The target was a DUF6176 family protein from Halobacteria.

Target sequence: MVDAILSKRRVDPEKVDQLRDYFDSLDDRQELFERGLDLEEVYTEAAFLQDDGEGPVLYYYIEQSDDFPPELDREDIDDQDLLELSAEHEAVLNEVCLEPARNGDEERNRFETLFFASTIDRRA

Starting nanobody, numbered sequentially along the chain: QVQLVESGGGLVQAGDSLTLSCAASGRTSNLLVVGWFRQHPGKEREFVASIILEIGYTYYADSVKGRFTISRDDVKNMVYLQMNSLKPEDTAVYYCAAKRFGLSPDPNDRYDYWGQGTQVTVSS

In silico complex, binder last:
């Protein structure tokens, strides 16, 4: 029904302000961002920043459909503002994270999910 | 649904140049990123370069910065890797890979589609 996922990425200490500025900018674009999540069947996305004793770490919490990812047609993502936001999101993570794409299939950044419960009804 | 086919590999001498091509076919309208990876004999696959298709931003592994250039031809649905000043340590199988549209980063930084690979051999 819902997959709850926590992951992390190490952030370049010199680029933490760039990361904060990007996420602050999403407050003004929240409806657009949420439309993108709806297309992907992602129910919740939250990002957190914390120094783990060795430097800043970006944590992502995702709740998504157990059918993730859905098949998207060109018409569904032919919103130019949405395409640009997706590209900007990718660019920011590539620029601020220390290991953005090491081998294209890196599992070490994902936490083991032990338990999930929610009072929010999520339709299949 | 997306097929990626690499071409342009071969045997060259140290100091030579070579251009790899990646042809994308199928449902390519939902692609966000195209990247190049390489695999040295007996080693894990490693990142080489990527391009965010919508905005044209490019990223490179430190080992190839200044020598390799990724580019695209929007009309032909082609992505290229221009490799200059080749060294014996560039010898590897090179893979084209692509990520689909998204705002929820894959926790494993995974690319969704992969080509079959093309061999590049640089003799000293």
């Amino acid at each position: 029904m819902v997959d709850a996922i926590l992951s992390k990425r190490r952030v370049d200490p010199e680029k933490v302000d760039q990361l904060r500025d990007y996420f602050d900018s999403l407050d003004d674009r929240q409806e657009l961002f949420e439309r993108g999540l709806d297309l992907e069947e992602v129910y919740t996305e939250a990002a957190f920043l914390q120094d783990d004793g060795e430097g800043p770490v970006l944590y992502y919490y995702i709740e998504q459909s157990d059918d993730f990812p859905p098949e998207l047609d060109r018409e569904d993502i032919d919103d130019q503002d949405l395409l640009e936001l997706s590209a900007e999101h990718e660019a920011v993570l590539n620029e601020v994270c220390l290991e953005p794409a090491r081998n294209g299939d890196e599992e070490r950044n994902r936490f083991e999910t032990l338990f999930f419960a929610s009072t929010i009804d999520r339709r299949a | 649904q997306v097929q990626l086919v690499e071409s342009g590999g071969g045997l060259v001498q140290a100091g030579d140049s070579l251009t790899l091509s990646c042809a994308a076919s199928g449902r390519t309208s939902n692609l966000l990123v195209v990247g190049w990876f390489r695999q040295h004999p007996g080693k894990e696959r490693e990142f080489v370069a990527s391009i965010i298709l919508e905005i044209g931003y490019t990223y490179y592994a430190d080992s190839v910065k200044g020598r390799f250039t990724i580019s695209r031809d929007d009309v032909k649905n082609m992505v290229y890797l221009q490799m200059n000043s080749l060294k014996p340590e560039d010898t590897a199988v090179y893979y084209c890979a692509a990520k689909r549209f998204g705002l929820s980063p894959d926790p494993n930084d995974r690319y969704d589609y992969w080509g079959q690979g093309t061999q590049v051999t640089v003799s000293s």

All structures and binding outcomes described here came from computational prediction, and none was measured in an experiment.

## Variant 1: R27N

Computationally, the nanobody carrying R27N in CDR1 bound more favorably than the starting design. R27 had formed salt bridges with target E71 and D73 and a hydrogen bond to the L72 backbone, whereas N27 only grazed target L72 and R74. Elsewhere, binder Y57 reached target A91 and binder R100 reached target L72. Exposed salt bridges often contribute little, which may have made these expendable, though the contacts did not clearly explain the gain. This variant became the reference, the design on which further mutations were made and judged.

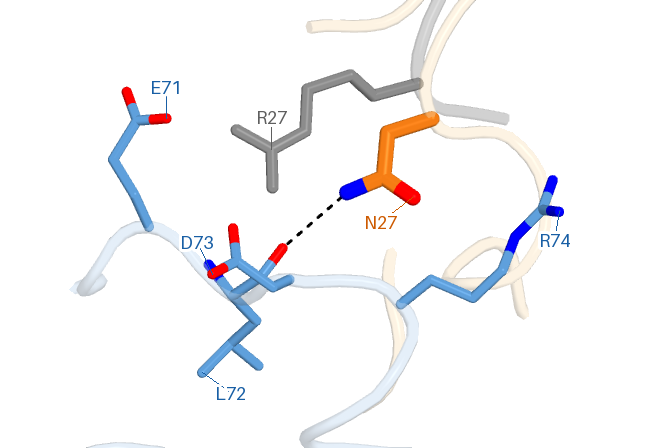
R27N beside target E71, L72, D73 and R74, with the old side chain in gray, the new one in orange and target residues in blue. These views use one predicted model apiece and draw its polar contacts as dashes; a bond that most other predictions lack is treated as absent in the text.

## Variant 2: I52H

Predicted affinity after I52H, in CDR2, was sharply reduced. I52 had rested on a target helix at A87, E90 and A91, but histidine retained only A87, and binder L32 lost its hold on target S86 and A87. New salt bridges elsewhere did not compensate. A polar ring was probably a poor substitute for an aliphatic side chain on this alanine-rich surface. The mutation was dropped.

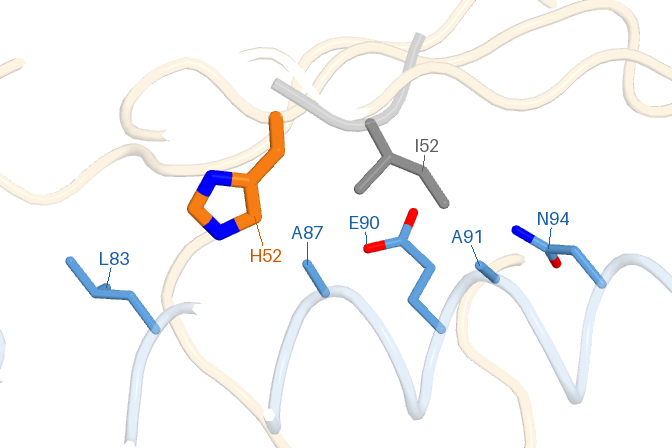
I52H with target L83, A87, E90, A91 and N94.

## Variant 3: L32P and I52F

Modelling L32P in CDR1 together with I52F in CDR2 suggested poorer binding. The nanobody shifted on the target. L32 had touched target S86, A87 and E90, while P32 lay against I77 and L83; F52 exchanged target A91 for S86. Binder E54 also lost its hydrogen bond to target Q80. Either the rigid proline or the bulky ring could have displaced the loops, and neither was kept.

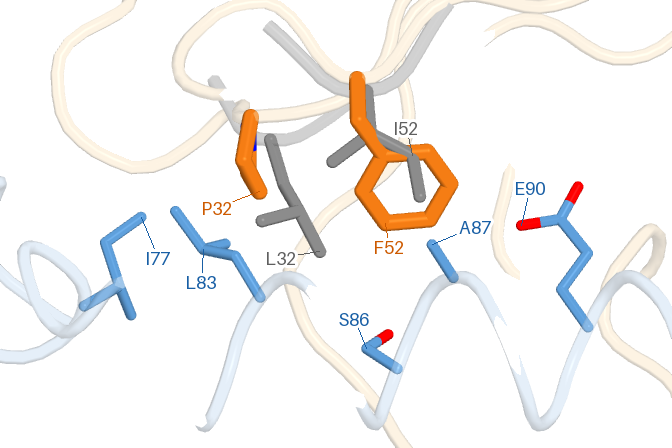
L32P and I52F with target I77, L83, S86, A87 and E90, the old binder laid onto the new pose.

## Variant 4: F101P and P107L

With F101P and P107L, both in CDR3, engagement with the target was expected to be preserved. F101 had spanned target G36, E40, I77, L82 and S86, whereas proline met only I77 and L83. P107 had contacted target S7 and R110 and made a backbone hydrogen bond to N109; leucine gave up the latter partners but spread over S7, K8, R9, L58 and Y60. A gain at one position may have offset a loss at the other. The reference was unchanged.

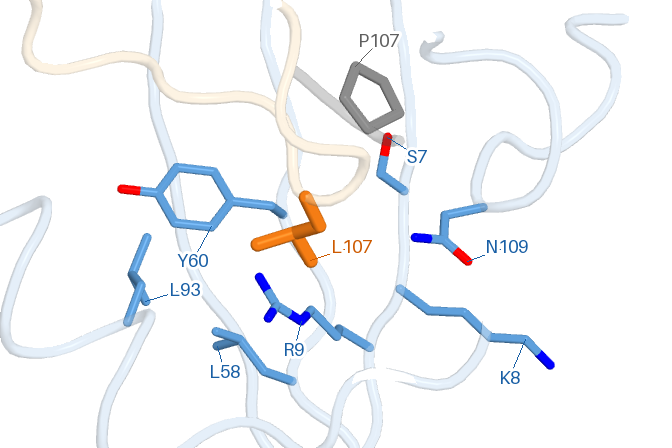
P107L with target S7, K8, R9, L58, Y60, L93 and N109.

## Variant 5: R110K

In the calculations, the binder carrying R110K in CDR3 bound comparably to the reference. The arginine had only skirted target G104, D105 and E107, and lysine settled against G104. Retaining a positive charge at the edge of this acidic loop plausibly changed little. The mutation was not carried forward.

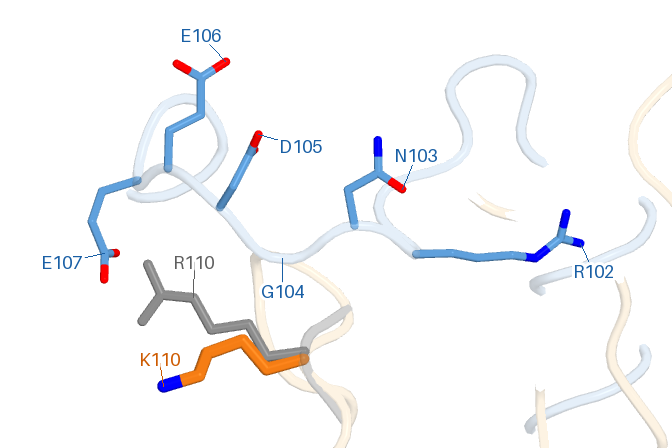
Binder R110K beside the target loop from R102 to E107.

## Variant 6: L103I and N108D

Predicted affinity improved after the CDR3 mutations L103I and N108D. L103 had nestled among target F33, G36, L85, S86 and H89, with a backbone hydrogen bond to E40. Isoleucine occupied the same largely hydrophobic pocket, traded packing against H89 for L37, and added a backbone hydrogen bond to H89.

D108 kept the asparagine's contacts with target E106, E107 and the R108 backbone, while adding a hydrogen bond to the N109 backbone and a salt bridge with target R110. Better shape complementarity and the new charge pair could each have helped, but their contributions were not separated. Both joined R27N in the new reference.

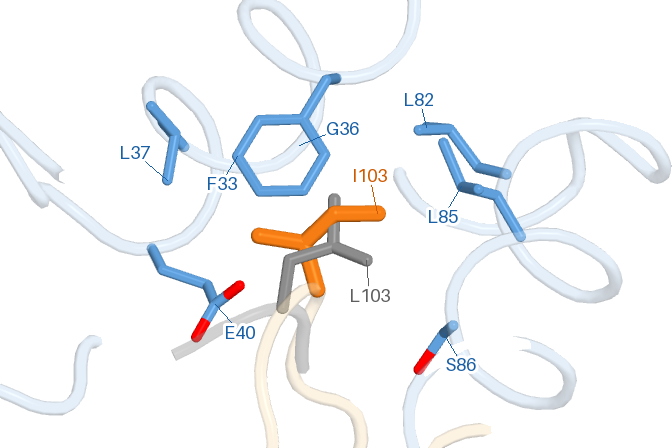
L103I among target F33, G36, L37, E40, L82, L85 and S86.

## Variant 7: P105F

The prediction for P105F, in CDR3, pointed to poorer binding. Proline had lain against target H89 and L93. Phenylalanine kept both, reached F23 and Y60, and made a backbone hydrogen bond to E45. However, binder F101 lost target E40, and binder D108 lost its hydrogen bond to the target R108 backbone. Accommodating the ring, or losing proline's rigidity, may have disturbed the rest of the loop. P105 stayed.

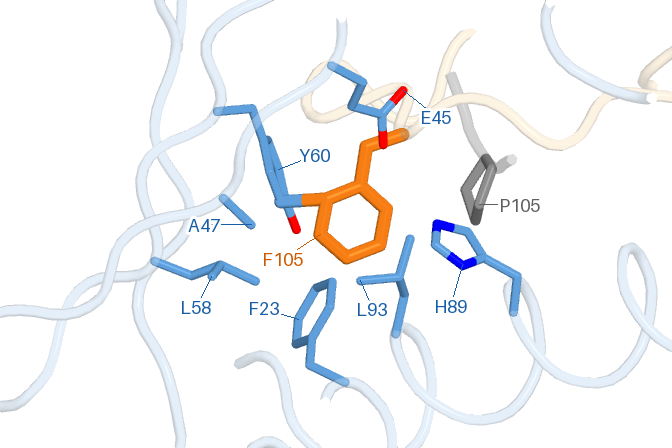
P105F with target F23, E45, A47, L58, Y60, H89 and L93, the old binder laid onto the new pose.

## Variant 8: Y59S and P107Y

Once the binder took on Y59S in CDR2 and P107Y in CDR3, its modelled engagement was severely impaired. Y59 had leaned on target N94 and E95 and hydrogen-bonded to E95; serine was too short to do so and merely brushed R102. Y107 made only faint contact with target S7, R9, Y60 and N109, forfeiting proline's packing and backbone hydrogen bond. Both sites loosened, so neither mutation could be blamed alone, and both were discarded.

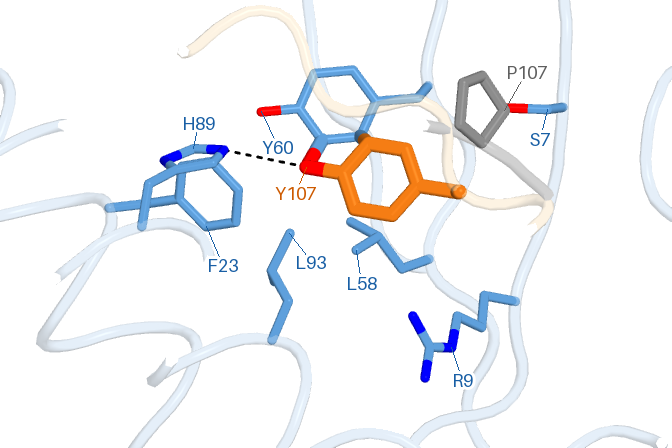
P107Y with target S7, R9, F23, L58, Y60, H89 and L93.

## Variant 9: G102Y and P107E

Computationally, the binder carrying G102Y and P107E in CDR3 compared unfavorably with the reference. Y102 preserved glycine's backbone hydrogen bond to target S86, but its ring found no new partner. E107 still touched target S7 while losing target R110 and the hydrogen bond to N109. The loop may have needed glycine's conformational freedom, proline's fit, or both. Neither mutation was retained.

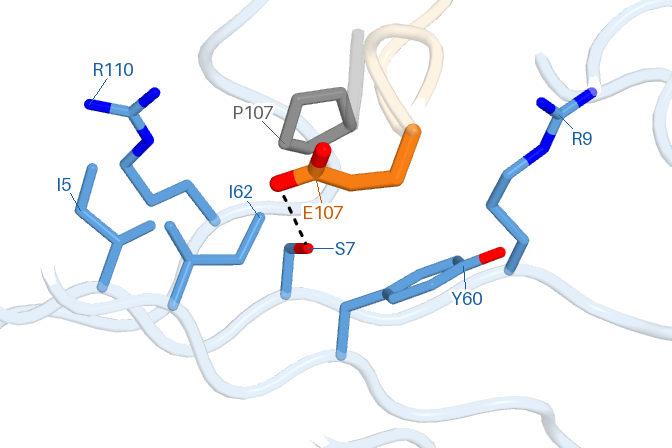
P107E with target I5, S7, R9, Y60, I62 and R110.

## Variant 10: F101I

Computed affinity fell steeply after F101I in CDR3. The phenylalanine had covered target E40, I77, L82, L83 and S86, and isoleucine reached only I77 and L83. The neighboring backbone hydrogen bonds from binder G102 to target S86 and binder I103 to target H89 also disappeared. The ring seemed to help seat this stretch of CDR3. Proline had been tolerated here with similarly reduced contacts, but alongside P107L and in an earlier reference. F101 was kept.

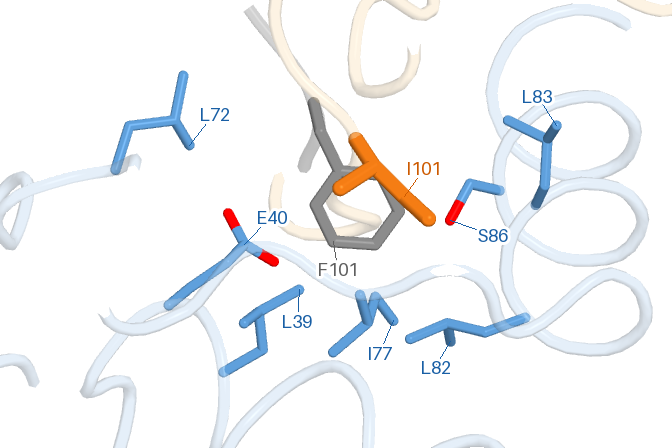
F101I with target L39, E40, L72, I77, L82, L83 and S86.

## Variant 11: G102S and D109P

Modelling G102S with D109P, both in CDR3, suggested weaker binding. S102 retained the backbone hydrogen bond to target S86 and added a hydrogen bond to E40. P109 removed a negative charge near target E90 and still touched A101, but lost aspartate's hydrogen bond to the A101 backbone. Binder I103 also lost its hydrogen bond to target H89. Altered backbone preferences at either position may have outweighed the local gains, and the pair was set aside.

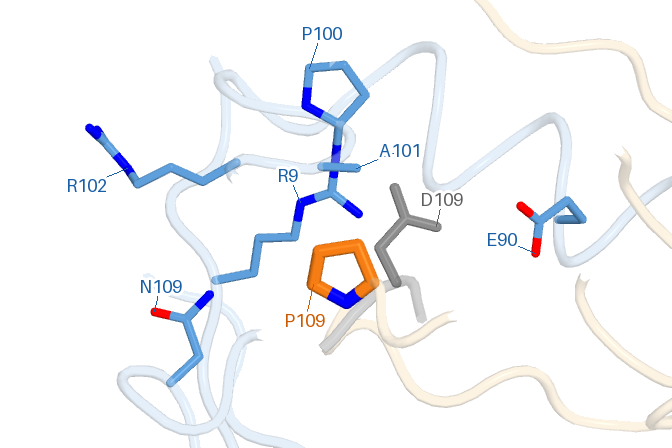
Binder D109P with target R9, E90, P100, A101, R102 and N109.

## Variant 12: I103F

With I103F in CDR3, engagement was expected to be impaired. Phenylalanine stayed in the pocket and touched target L82 and H89, but lost L37 and the backbone hydrogen bond to H89. Farther away, framework residues F37 and R45 lost contacts with the target loop at N103 and G104. The pocket appeared to suit a smaller aliphatic side chain, and I103 remained.

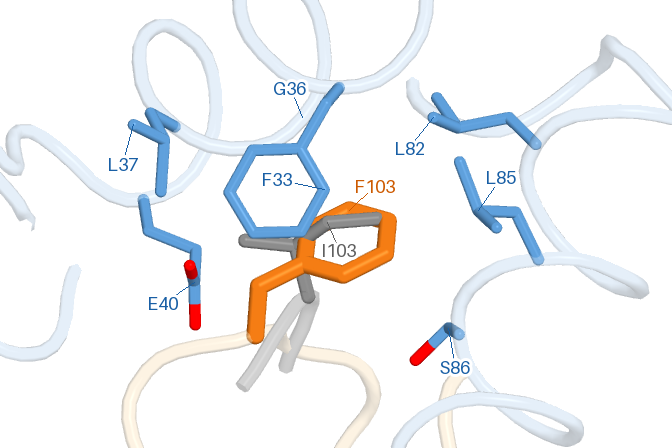
I103F among target F33, G36, L37, E40, L82, L85 and S86.

## Variant 13: F101L

In the calculations, the binder carrying F101L bound less favorably than the reference. Like isoleucine, leucine touched only target I77 and L83, giving up E40, L82 and S86, although the predicted penalty was smaller. Binder I103 picked up target E40 and L82 without making up the difference. Hydrophobicity alone apparently could not replace the ring's reach, and the mutation was dropped.

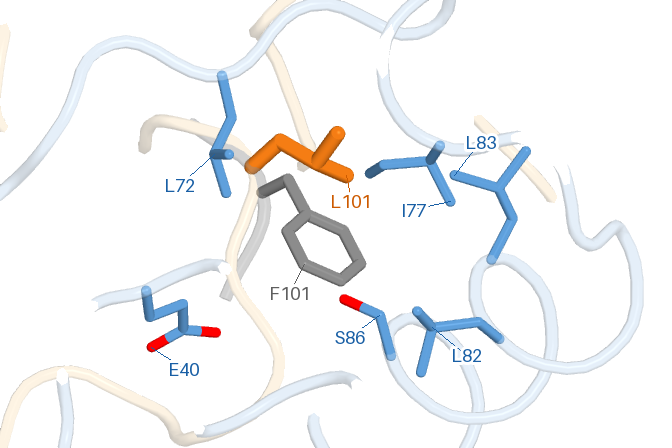
F101L with target E40, L72, I77, L82, L83 and S86.

## Variant 14: R110K

Predicted affinity was essentially unchanged when R110K was tried in the updated reference. Binder R110 now lay along target D105, E106 and E107, forming a salt bridge with E107 but sitting near the target's own R110. Lysine kept the D105 contact and the salt bridge, while shedding the other packing and the like-charge approach. Either basic residue seemed adequate, and arginine stayed.

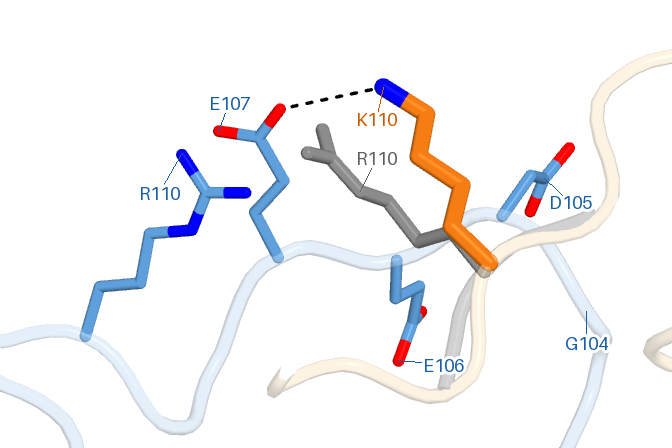
Binder R110K with target G104, D105, E106, E107 and R110.

## Variant 15: F101Y

The prediction for F101Y indicated poorer binding. Tyrosine kept the contacts with target I77, L82, L83 and S86, gained L72 and lost E40. Elsewhere, binder Y59 lost its hydrogen bond to target E95. The added hydroxyl found no hydrogen-bond partner on the target and may have been unwelcome in these mostly nonpolar surroundings. The reference was retained.

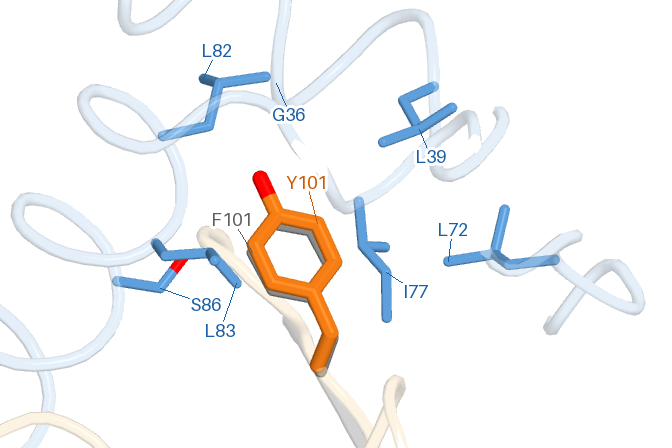
F101Y with target G36, L39, L72, I77, L82, L83 and S86.

## The final design and the target's preferences

The best design carried R27N, L103I and N108D. It was predicted to bind better than the starting nanobody, with a confidently modelled interface.

Final sequence: QVQLVESGGGLVQAGDSLTLSCAASGNTSNLLVVGWFRQHPGKEREFVASIILEIGYTYYADSVKGRFTISRDDVKNMVYLQMNSLKPEDTAVYYCAAKRFGISPDPDDRYDYWGQGTQVTVSS

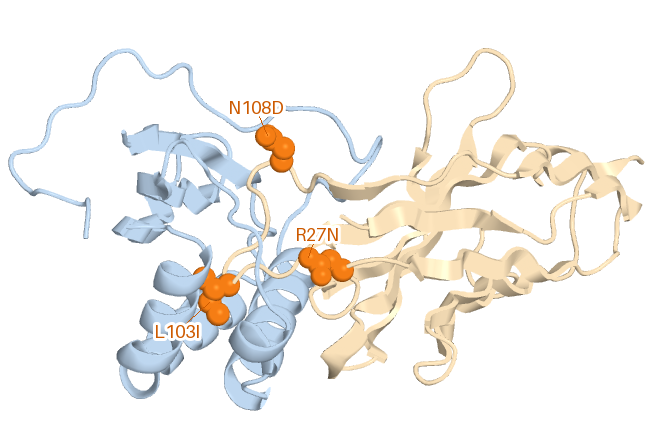
The final complex, with the target in pale blue, the binder in pale orange and the side chains that differ from the start as orange spheres.

The predictions favored a closely fitted CDR3 against the target's helices. Binder position 101 was best served by phenylalanine, covering target I77, L82 and L83; isoleucine, leucine and tyrosine each fared worse. Position 103 favored an aliphatic side chain over phenylalanine in the pocket lined by target F33, L37 and L85, and position 105 favored proline over phenylalanine. G102 and P107 appeared worth keeping, although they were changed only in pairs and leucine at 107 was tolerated in one.

In CDR2, the predictions favored isoleucine at 52 against target A87 and A91, with histidine strongly disfavored. Binder L32 and Y59 also rested on this helical surface, though neither was tested alone. Around the edge, the favored design placed an acidic residue at binder 108 near target R110, and either arginine or lysine served at binder 110 near target E107. The salt bridges of binder R27 were dispensable. The main things to avoid, by these predictions, were extra bulk in the central CDR3 and local contacts gained at the expense of the loop's hydrogen bonds to the target.